The surface this binder covers on 8-oxo-dGTP diphosphatase from Halodesulfovibrio, an enzyme that clears oxidised guanine nucleotides, is a mixed one. Hydrophobic side chains stand along its strands: Ile5, Val7, Leu78, Val80 and Leu82. To one side is a loop running through Ala27, Pro28 and Phe29, with Phe32 close by. To the other is an acidic patch of Glu53, Glu56 and Glu57 on a helix, joined by Glu98 from a loop. Basic residues, among them Arg23, Lys39 and Lys117, are scattered between.

The binder is a nanobody, and it meets this surface with all three of its CDR loops, CDR3 most of all. Every structure and every outcome below comes from computation, not from a measurement, and any of them may be mistaken. Residues are numbered straight along each chain, not by an antibody scheme.

The target's sequence: MKKAITVVAGIVWDGERYLAARRPANAPFGGFWEFPGGKIEPGETPEAALVREFQEELDITPTEWKYWQTLTHEYEELIVTLLFFHITAFEGTLIPQEGHTVQWVMPHEACELDFLKADIPIVQALTTLA

The nanobody at the start: QVQLVETGGGLVQAGGSLRLSCAASGNIISYLPMGWFRQAPGKQRELVAAISSDDITSYADSVKGRFTISRDNTKGSVYLQMNSLKPEDTAVYYCAAFWPLGFDDLISYWGRGTQVTVSS

How should the Ser108→Phe variant be ranked against the running best, here the starting design, in binding the target? Ser108 sits late in CDR3 and makes no steady contact with the target. The variant is predicted to rank far above the reference, and it becomes the running best. Phe108 now packs on the target's Lys3, Ile5, Leu78 and Val80. A likely reason is that a large hydrophobic ring suits this largely hydrophobic patch, where a small polar serine added nothing.

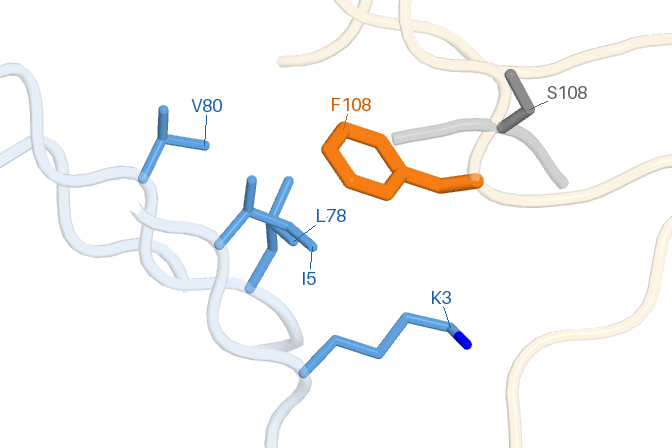
Ser108→Phe, with the old binder laid onto the new pose: the old side chain is gray, the new one orange, and the target's Lys3, Ile5, Leu78 and Val80 are blue. Here and below, any dashes link polar atoms that lie close in one sampled model; the text goes by what most predictions agree on, which may be fewer bonds.

Hey, Tyr31→Phe + Ile51→Asn + Gly102→Lys: good idea or bad idea for binding? In the running best, Tyr31 in CDR1 packs on the target's Tyr75 and its side chain hydrogen-bonds to the backbone of Glu77. Ile51 in CDR2 only grazes Phe29. Gly102 in CDR3 uses its own backbone to hydrogen-bond with Arg23 and Glu34. Bad idea: predicted affinity drops a long way, and the mutations are dropped. Lys102 does gain a salt bridge with the target's Asp119 and packs on Val7, Ala9, Phe35, Pro36 and Gly37, but the glycine's hydrogen bonds are gone, and so is the tyrosine's. Those losses may explain the fall, though nothing here separates the three mutations.

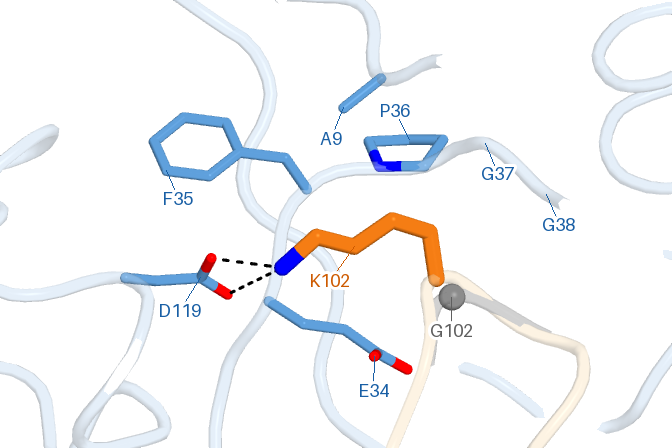
Close-up of Gly102→Lys with the target's Ala9, Glu34, Phe35, Pro36, Gly37, Gly38 and Asp119.

Would you please tell me where the Asp104→Arg variant stands relative to the running best in terms of binding the target? Asp104 is in the middle of CDR3, near the target's acidic patch, and has no steady contact. The prediction puts the variant about level with the reference, so the running best keeps its aspartate. Arg104 forms salt bridges with the target's Glu56 and Glu98, as opposite charges should. Why that brings no predicted gain, the contacts don't say.

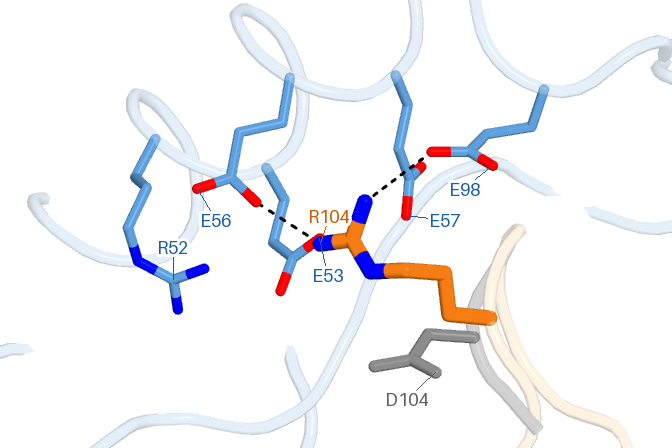
Close-up of Asp104→Arg with the target's Arg52, Glu53, Glu56, Glu57 and Glu98.

How would you characterise the impact of Ile28→Leu + Phe108→Tyr + Tyr109→Gln on the bound state? Ile28 in CDR1 packs on the target's Glu77. Phe108 lies against Lys3, Ile5, Leu78 and Val80, and its neighbour Tyr109 just brushes Lys3 and Glu77. The model expects the bound state to be destabilised, and the running best stands. Tyr108 keeps Lys3 and Leu78 and adds a backbone hydrogen bond to Lys3, but loses Ile5 and Val80. Leu28 now merely skims Glu77, and Gln109 touches nothing steadily. Thinner hydrophobic packing is a plausible cause, but the three mutations can't be told apart.

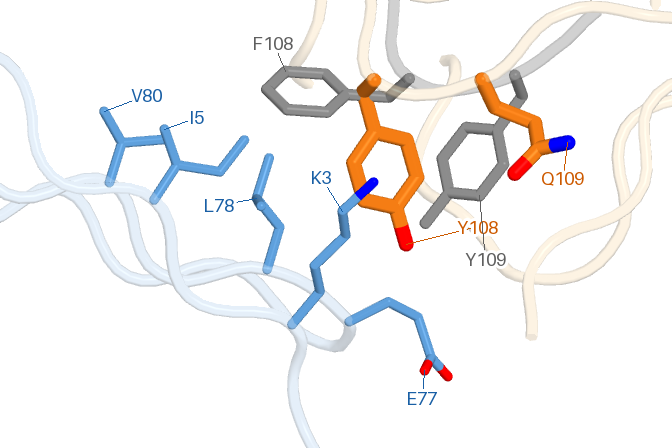
Close-up of Phe108→Tyr and Tyr109→Gln with the target's Lys3, Ile5, Glu77, Leu78 and Val80.

How should the Ile56→Thr variant be ranked against the running best? Ile56, in CDR2, packs on the target's Phe32. The predicted ranking is level with the reference, and the isoleucine stays. Thr56 still packs on Phe32. Threonine is close to isoleucine in size and keeps a methyl group, which probably is enough for this contact.

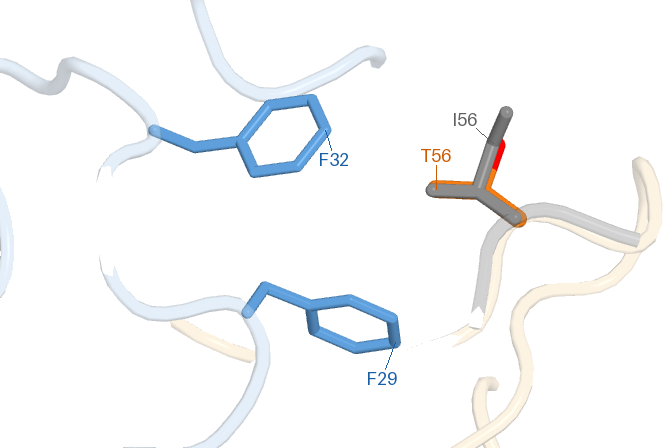
Close-up of Ile56→Thr with the target's Phe29 and Phe32.

Hey, Ala50→Val + Ser58→Met + Pro100→Leu: good idea or bad idea for binding? All three residues pack on the target's Phe29. Ala50 and Ser58 do so from CDR2, where Ser58 also hydrogen-bonds through its side chain to the Phe29 backbone. Pro100, in CDR3, reaches Leu116 as well. Bad idea, by the prediction: binding drops, and none of the mutations is kept. Val50 and Leu100 hold the old contacts. Met58 packs on Phe29 and Gly30, but methionine cannot replace serine's hydrogen bond. That loss is one candidate for the drop, and the trio leaves it unproven.

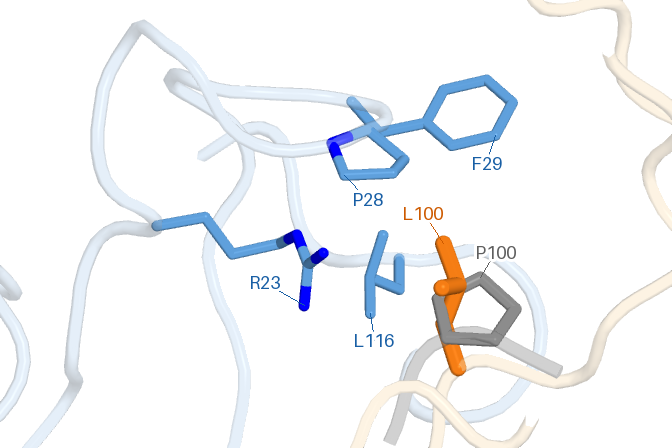
Close-up of Pro100→Leu with the target's Arg23, Pro28, Phe29 and Leu116.

Would you please tell me where the Trp99→Leu variant stands relative to the running best? Trp99, early in CDR3, packs on the target's His73, Tyr75, Val80 and Ala118. The variant is predicted to be ahead of the reference, and it takes over as the running best. Leu99 itself only grazes Leu78 and Val80. Elsewhere, Leu101 picks up Val80, while Phe103 adds Glu34 and Phe35; Pro100 lets go of Phe29, and Gly102 loses its backbone hydrogen bond to Arg23. The contact list alone does not account for the gain. Perhaps the smaller side chain lets the rest of the loop settle better.

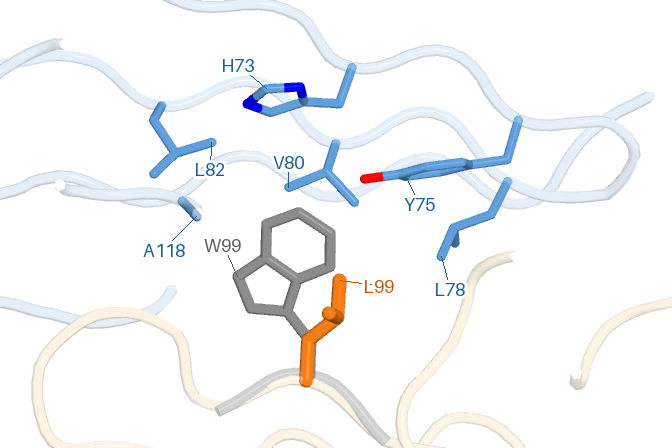
Close-up of Trp99→Leu with the target's His73, Tyr75, Leu78, Val80, Leu82 and Ala118.

How would you characterise the impact of Gly26→Thr + Ile51→Trp + Phe103→Lys on the bound state? Gly26 in CDR1 grazes the target's Glu76 and Glu77, and Ile51 grazes Phe29. Phe103, in CDR3, does much more: it packs on Ala21, Glu34, Phe35, Pro36, Glu57 and His100, and pairs backbone to backbone with Gly37. The bound state is predicted to be destabilised, so the running best is unchanged. Lys103 finds a salt bridge with Glu56 and packs on Glu56, Glu57 and Glu98, yet gives up the hydrophobic contacts and the Gly37 pairing. Thr26 packs on Glu77, and Trp51 still only grazes Phe29. The charge pairing may not repay what the aromatic ring provided, though the mutations came as a set.

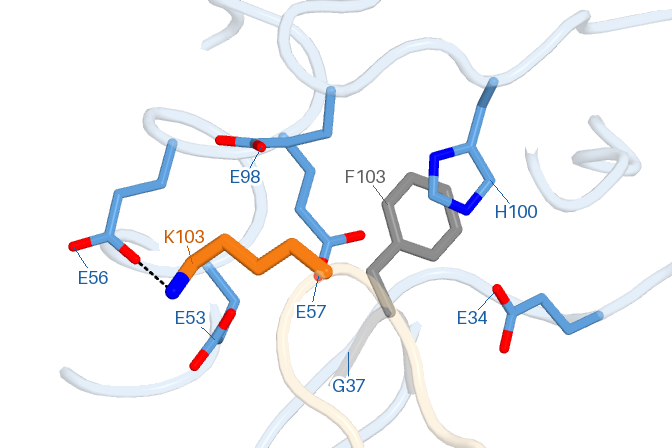
Close-up of Phe103→Lys with the target's Glu34, Gly37, Glu53, Glu56, Glu57, Glu98 and His100.

How should the Phe103→Asn variant be ranked against the running best? This is the same phenylalanine, with its broad packing and its backbone pairing to the target's Gly37, now changed on its own. The predicted place is below the reference, and Phe103 remains. Asn103 keeps the Gly37 pairing and hydrogen-bonds to Glu53 and Glu56, but of the old packing only Glu57 is left. A small polar side chain likely cannot make up for that much lost hydrophobic contact.

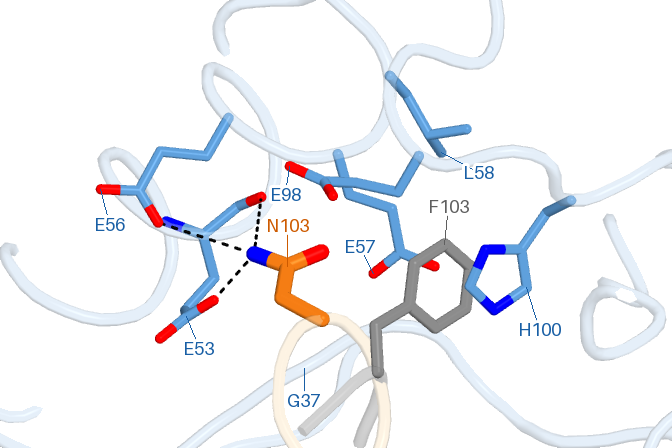
Close-up of Phe103→Asn with the target's Gly37, Glu53, Glu56, Glu57, Leu58, Glu98 and His100.

Hey, Pro33→Ser + Asp104→Arg + Leu106→Ile: good idea or bad idea for binding? Pro33 in CDR1 packs on the target's Phe29. Asp104 now hydrogen-bonds through its side chain to the Lys39 backbone, but sits near the like charges of Glu53 and Glu57. Leu106, further along CDR3, packs on Ile5 and Lys39. Good idea: predicted affinity rises, and all three mutations carry forward in the new running best. Arg104 makes salt bridges with Glu53, Glu56 and Glu98, at the cost of lying near Arg52. Ser33 and Ile106 keep their predecessors' contacts. Swapping a repelled charge for an attracted one is the most visible change, but the same mutation was neutral alone in an earlier background, so the credit belongs to the set.

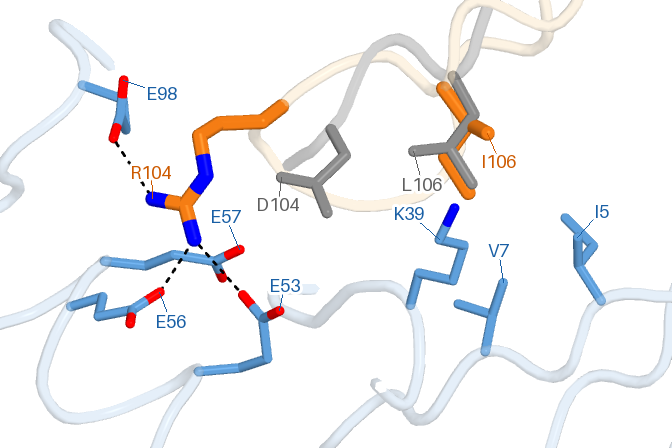
Close-up of Asp104→Arg and Leu106→Ile with the target's Ile5, Val7, Lys39, Glu53, Glu56, Glu57 and Glu98.

Would you please tell me where the Leu99→Phe variant stands relative to the running best? Leu99 grazes the target's Leu78 and Val80 and no more. The variant is expected to fall behind the reference, and the leucine stays. Phe99 packs on Tyr75, Leu78 and Val80, so its own contacts grow, while Leu101 loses Val7 and Phe103 loses Phe35. The bulkier ring may be disturbing its neighbours in the loop.

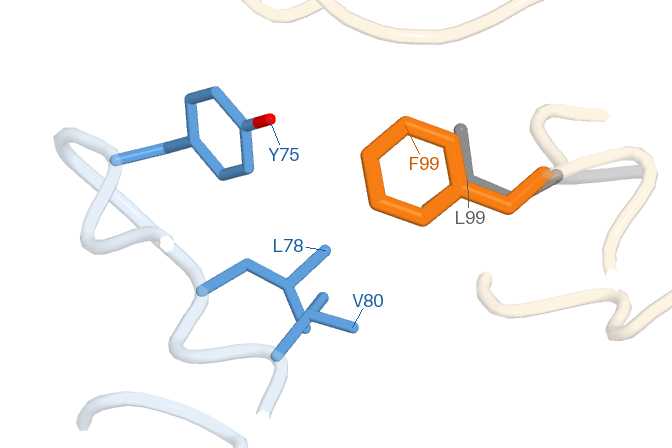
Close-up of Leu99→Phe with the target's Tyr75, Leu78 and Val80.

How would you characterise the impact of Ala50→Glu on the bound state? Ala50, in CDR2, packs on the target's Pro28 and Phe29. The bound state is predicted to be strongly destabilised, and the mutation is not kept. Glu50 still packs on both residues and even hydrogen-bonds to the Phe29 backbone. But Ser58 loses both its hydrogen bond and its packing there, and Leu47 comes away from Ala27. A larger, charged side chain seems to be a poor fit in this close-packed, mostly hydrophobic spot.

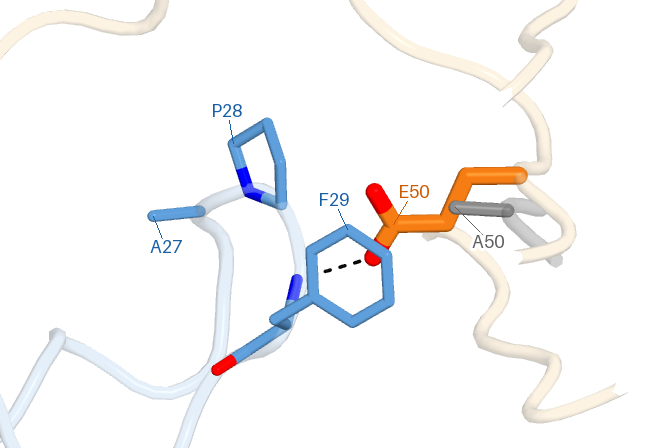
Close-up of Ala50→Glu with the target's Ala27, Pro28 and Phe29.

How should the Phe98→Met variant be ranked against the running best? Phe98 opens the CDR3 contacts by packing on the target's Pro28 and Phe29. The model ranks the variant below the reference, and Phe98 stays. Met98 holds Pro28 but loses Phe29, and Phe103 parts from Phe35. Methionine is hydrophobic too, but it has no aromatic ring to set against Phe29, which may be what counts.

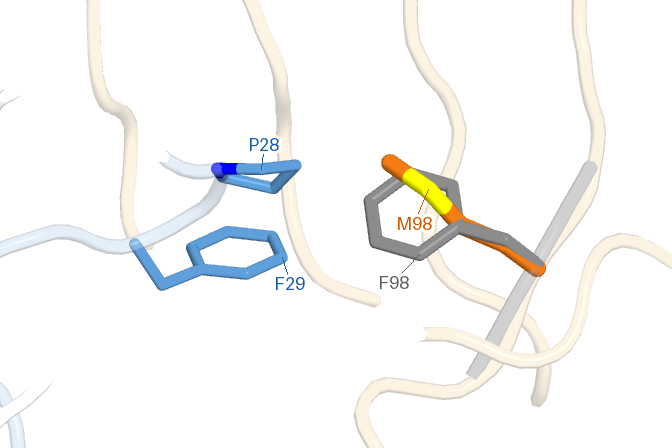
Close-up of Phe98→Met with the target's Pro28 and Phe29.

Hey, Phe103→Leu: good idea or bad idea for binding? In the running best, Phe103 packs on the target's Ala21, Glu34, Phe35, Pro36, Glu57, Leu58, Glu98 and His100, besides its backbone pairing with Gly37. Neither, really: binding is predicted to hold about steady, and the phenylalanine is retained. Leu103 loses Ala21, Phe35 and the Gly37 pairing, but keeps the other packing and gains a backbone hydrogen bond to Glu57. Leucine is still a sizeable hydrophobic side chain, which probably preserves most of what matters.

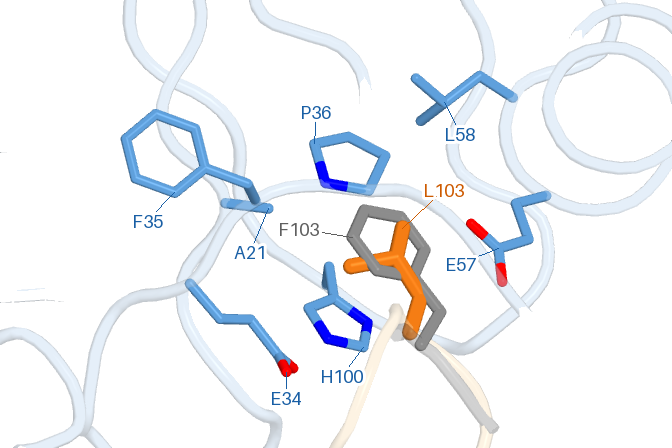
Close-up of Phe103→Leu with the target's Ala21, Glu34, Phe35, Pro36, Glu57, Leu58 and His100.

Would you please tell me where the Leu32→Phe + Ile56→Met + Asp105→Ala variant stands relative to the running best? Leu32 in CDR1 grazes the target's Leu78, Ile56 packs on Phe32, and Asp105 in CDR3 holds a salt bridge with Arg23. The variant is predicted to trail the reference, and nothing changes in the running best. Phe32 of the binder now packs on Leu78, and Met56 reaches both Phe29 and Phe32 of the target, but Ala105 touches nothing steadily. Losing the salt bridge is a reasonable suspect, not a proven one, since three mutations moved together.

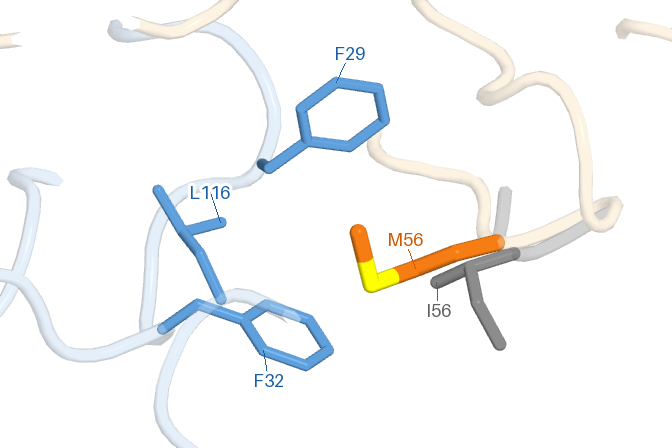
Close-up of Ile56→Met with the target's Phe29, Phe32 and Leu116.

How would you characterise the impact of Leu32→Tyr on the bound state? Leu32 just skims the target's Leu78. The bound state is predicted to be essentially unaltered, and the leucine is kept. Tyr32 packs properly on Leu78, but Val2 loses Glu77, Tyr31 loses its hydrogen bond to the Glu77 backbone, and Ile106 loses Ile5. The gain and the losses may roughly cancel.

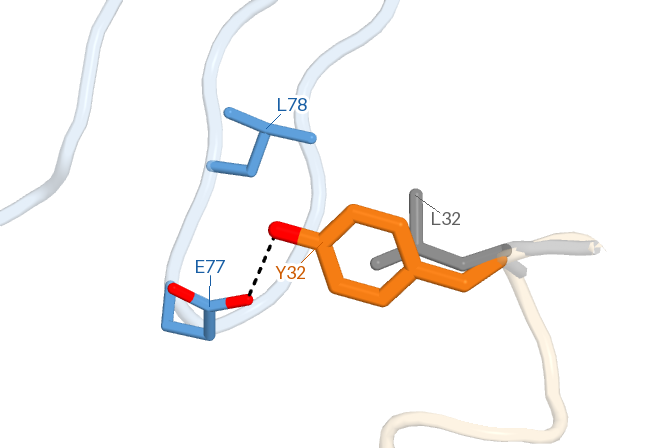
Close-up of Leu32→Tyr with the target's Glu77 and Leu78.

How should the Leu99→Trp + Ile106→Leu + Phe108→Arg variant be ranked against the running best? Leu99 grazes the target's Leu78 and Val80, Ile106 packs on Ile5 and Lys39, and Phe108 packs on Ile5 and Leu78. The predicted rank is far below the reference, and all three mutations are discarded. Trp99 packs on His73, Tyr75 and Val80, and Leu106 trades Ile5 for Val7, but Arg108 has no steady contact. Putting a charged side chain where a hydrophobic ring had packed may account for much of the damage, though the set does not isolate it.

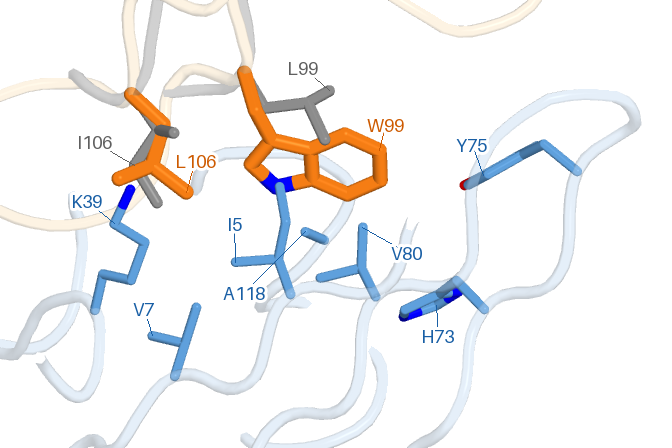
Close-up of Ile106→Leu and Leu99→Trp with the target's Ile5, Val7, Lys39, His73, Tyr75, Val80 and Ala118.

That leaves the variant from the Pro33→Ser + Asp104→Arg + Leu106→Ile step as the overall best. It also carries Ser108→Phe and Trp99→Leu, and it is predicted to rank far above the starting design.

The final nanobody: QVQLVETGGGLVQAGGSLRLSCAASGNIISYLSMGWFRQAPGKQRELVAAISSDDITSYADSVKGRFTISRDNTKGSVYLQMNSLKPEDTAVYYCAAFLPLGFRDIIFYWGRGTQVTVSS

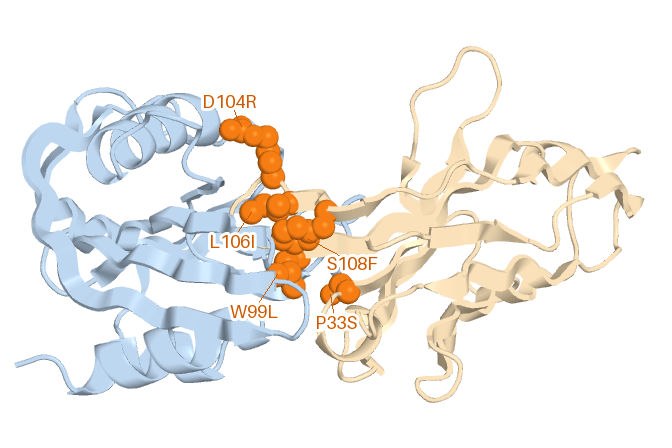
The whole final complex, with the target in pale blue, the binder in pale orange, and the side chains that differ from the start shown as orange spheres.

So what does this target want from a binder? The predictions favor hydrophobic side chains at the heart of CDR3. Position 103 does well with phenylalanine or leucine; asparagine there is worse, and lysine was worse as part of a set. Position 108 favors phenylalanine clearly over serine, and the sets that put tyrosine or arginine there both lost ground. Position 98 prefers phenylalanine to methionine, against the target's Pro28 and Phe29.

More contact is not always better. At position 99, leucine is favored over tryptophan and phenylalanine, although both aromatics touch more of the target. Position 50 calls for something small and uncharged: alanine holds, glutamate costs a great deal, and valine was tried only within a losing set.

Facing the acidic patch, arginine at 104 finds partners in Glu53, Glu56 and Glu98. It was neutral alone and part of a winning set later, so it looks compatible more than decisive. It seems prudent to keep Tyr31, Ser58, Gly102 and Asp105, whose polar contacts disappeared in losing sets, though none was tested alone. Positions 32 and 56 look more forgiving, since Leu32→Tyr and Ile56→Thr each left the prediction about level.

What to avoid, then, is polar or charged side chains where the hydrophobic core of the interface packs, and bulk where the loops already fit closely.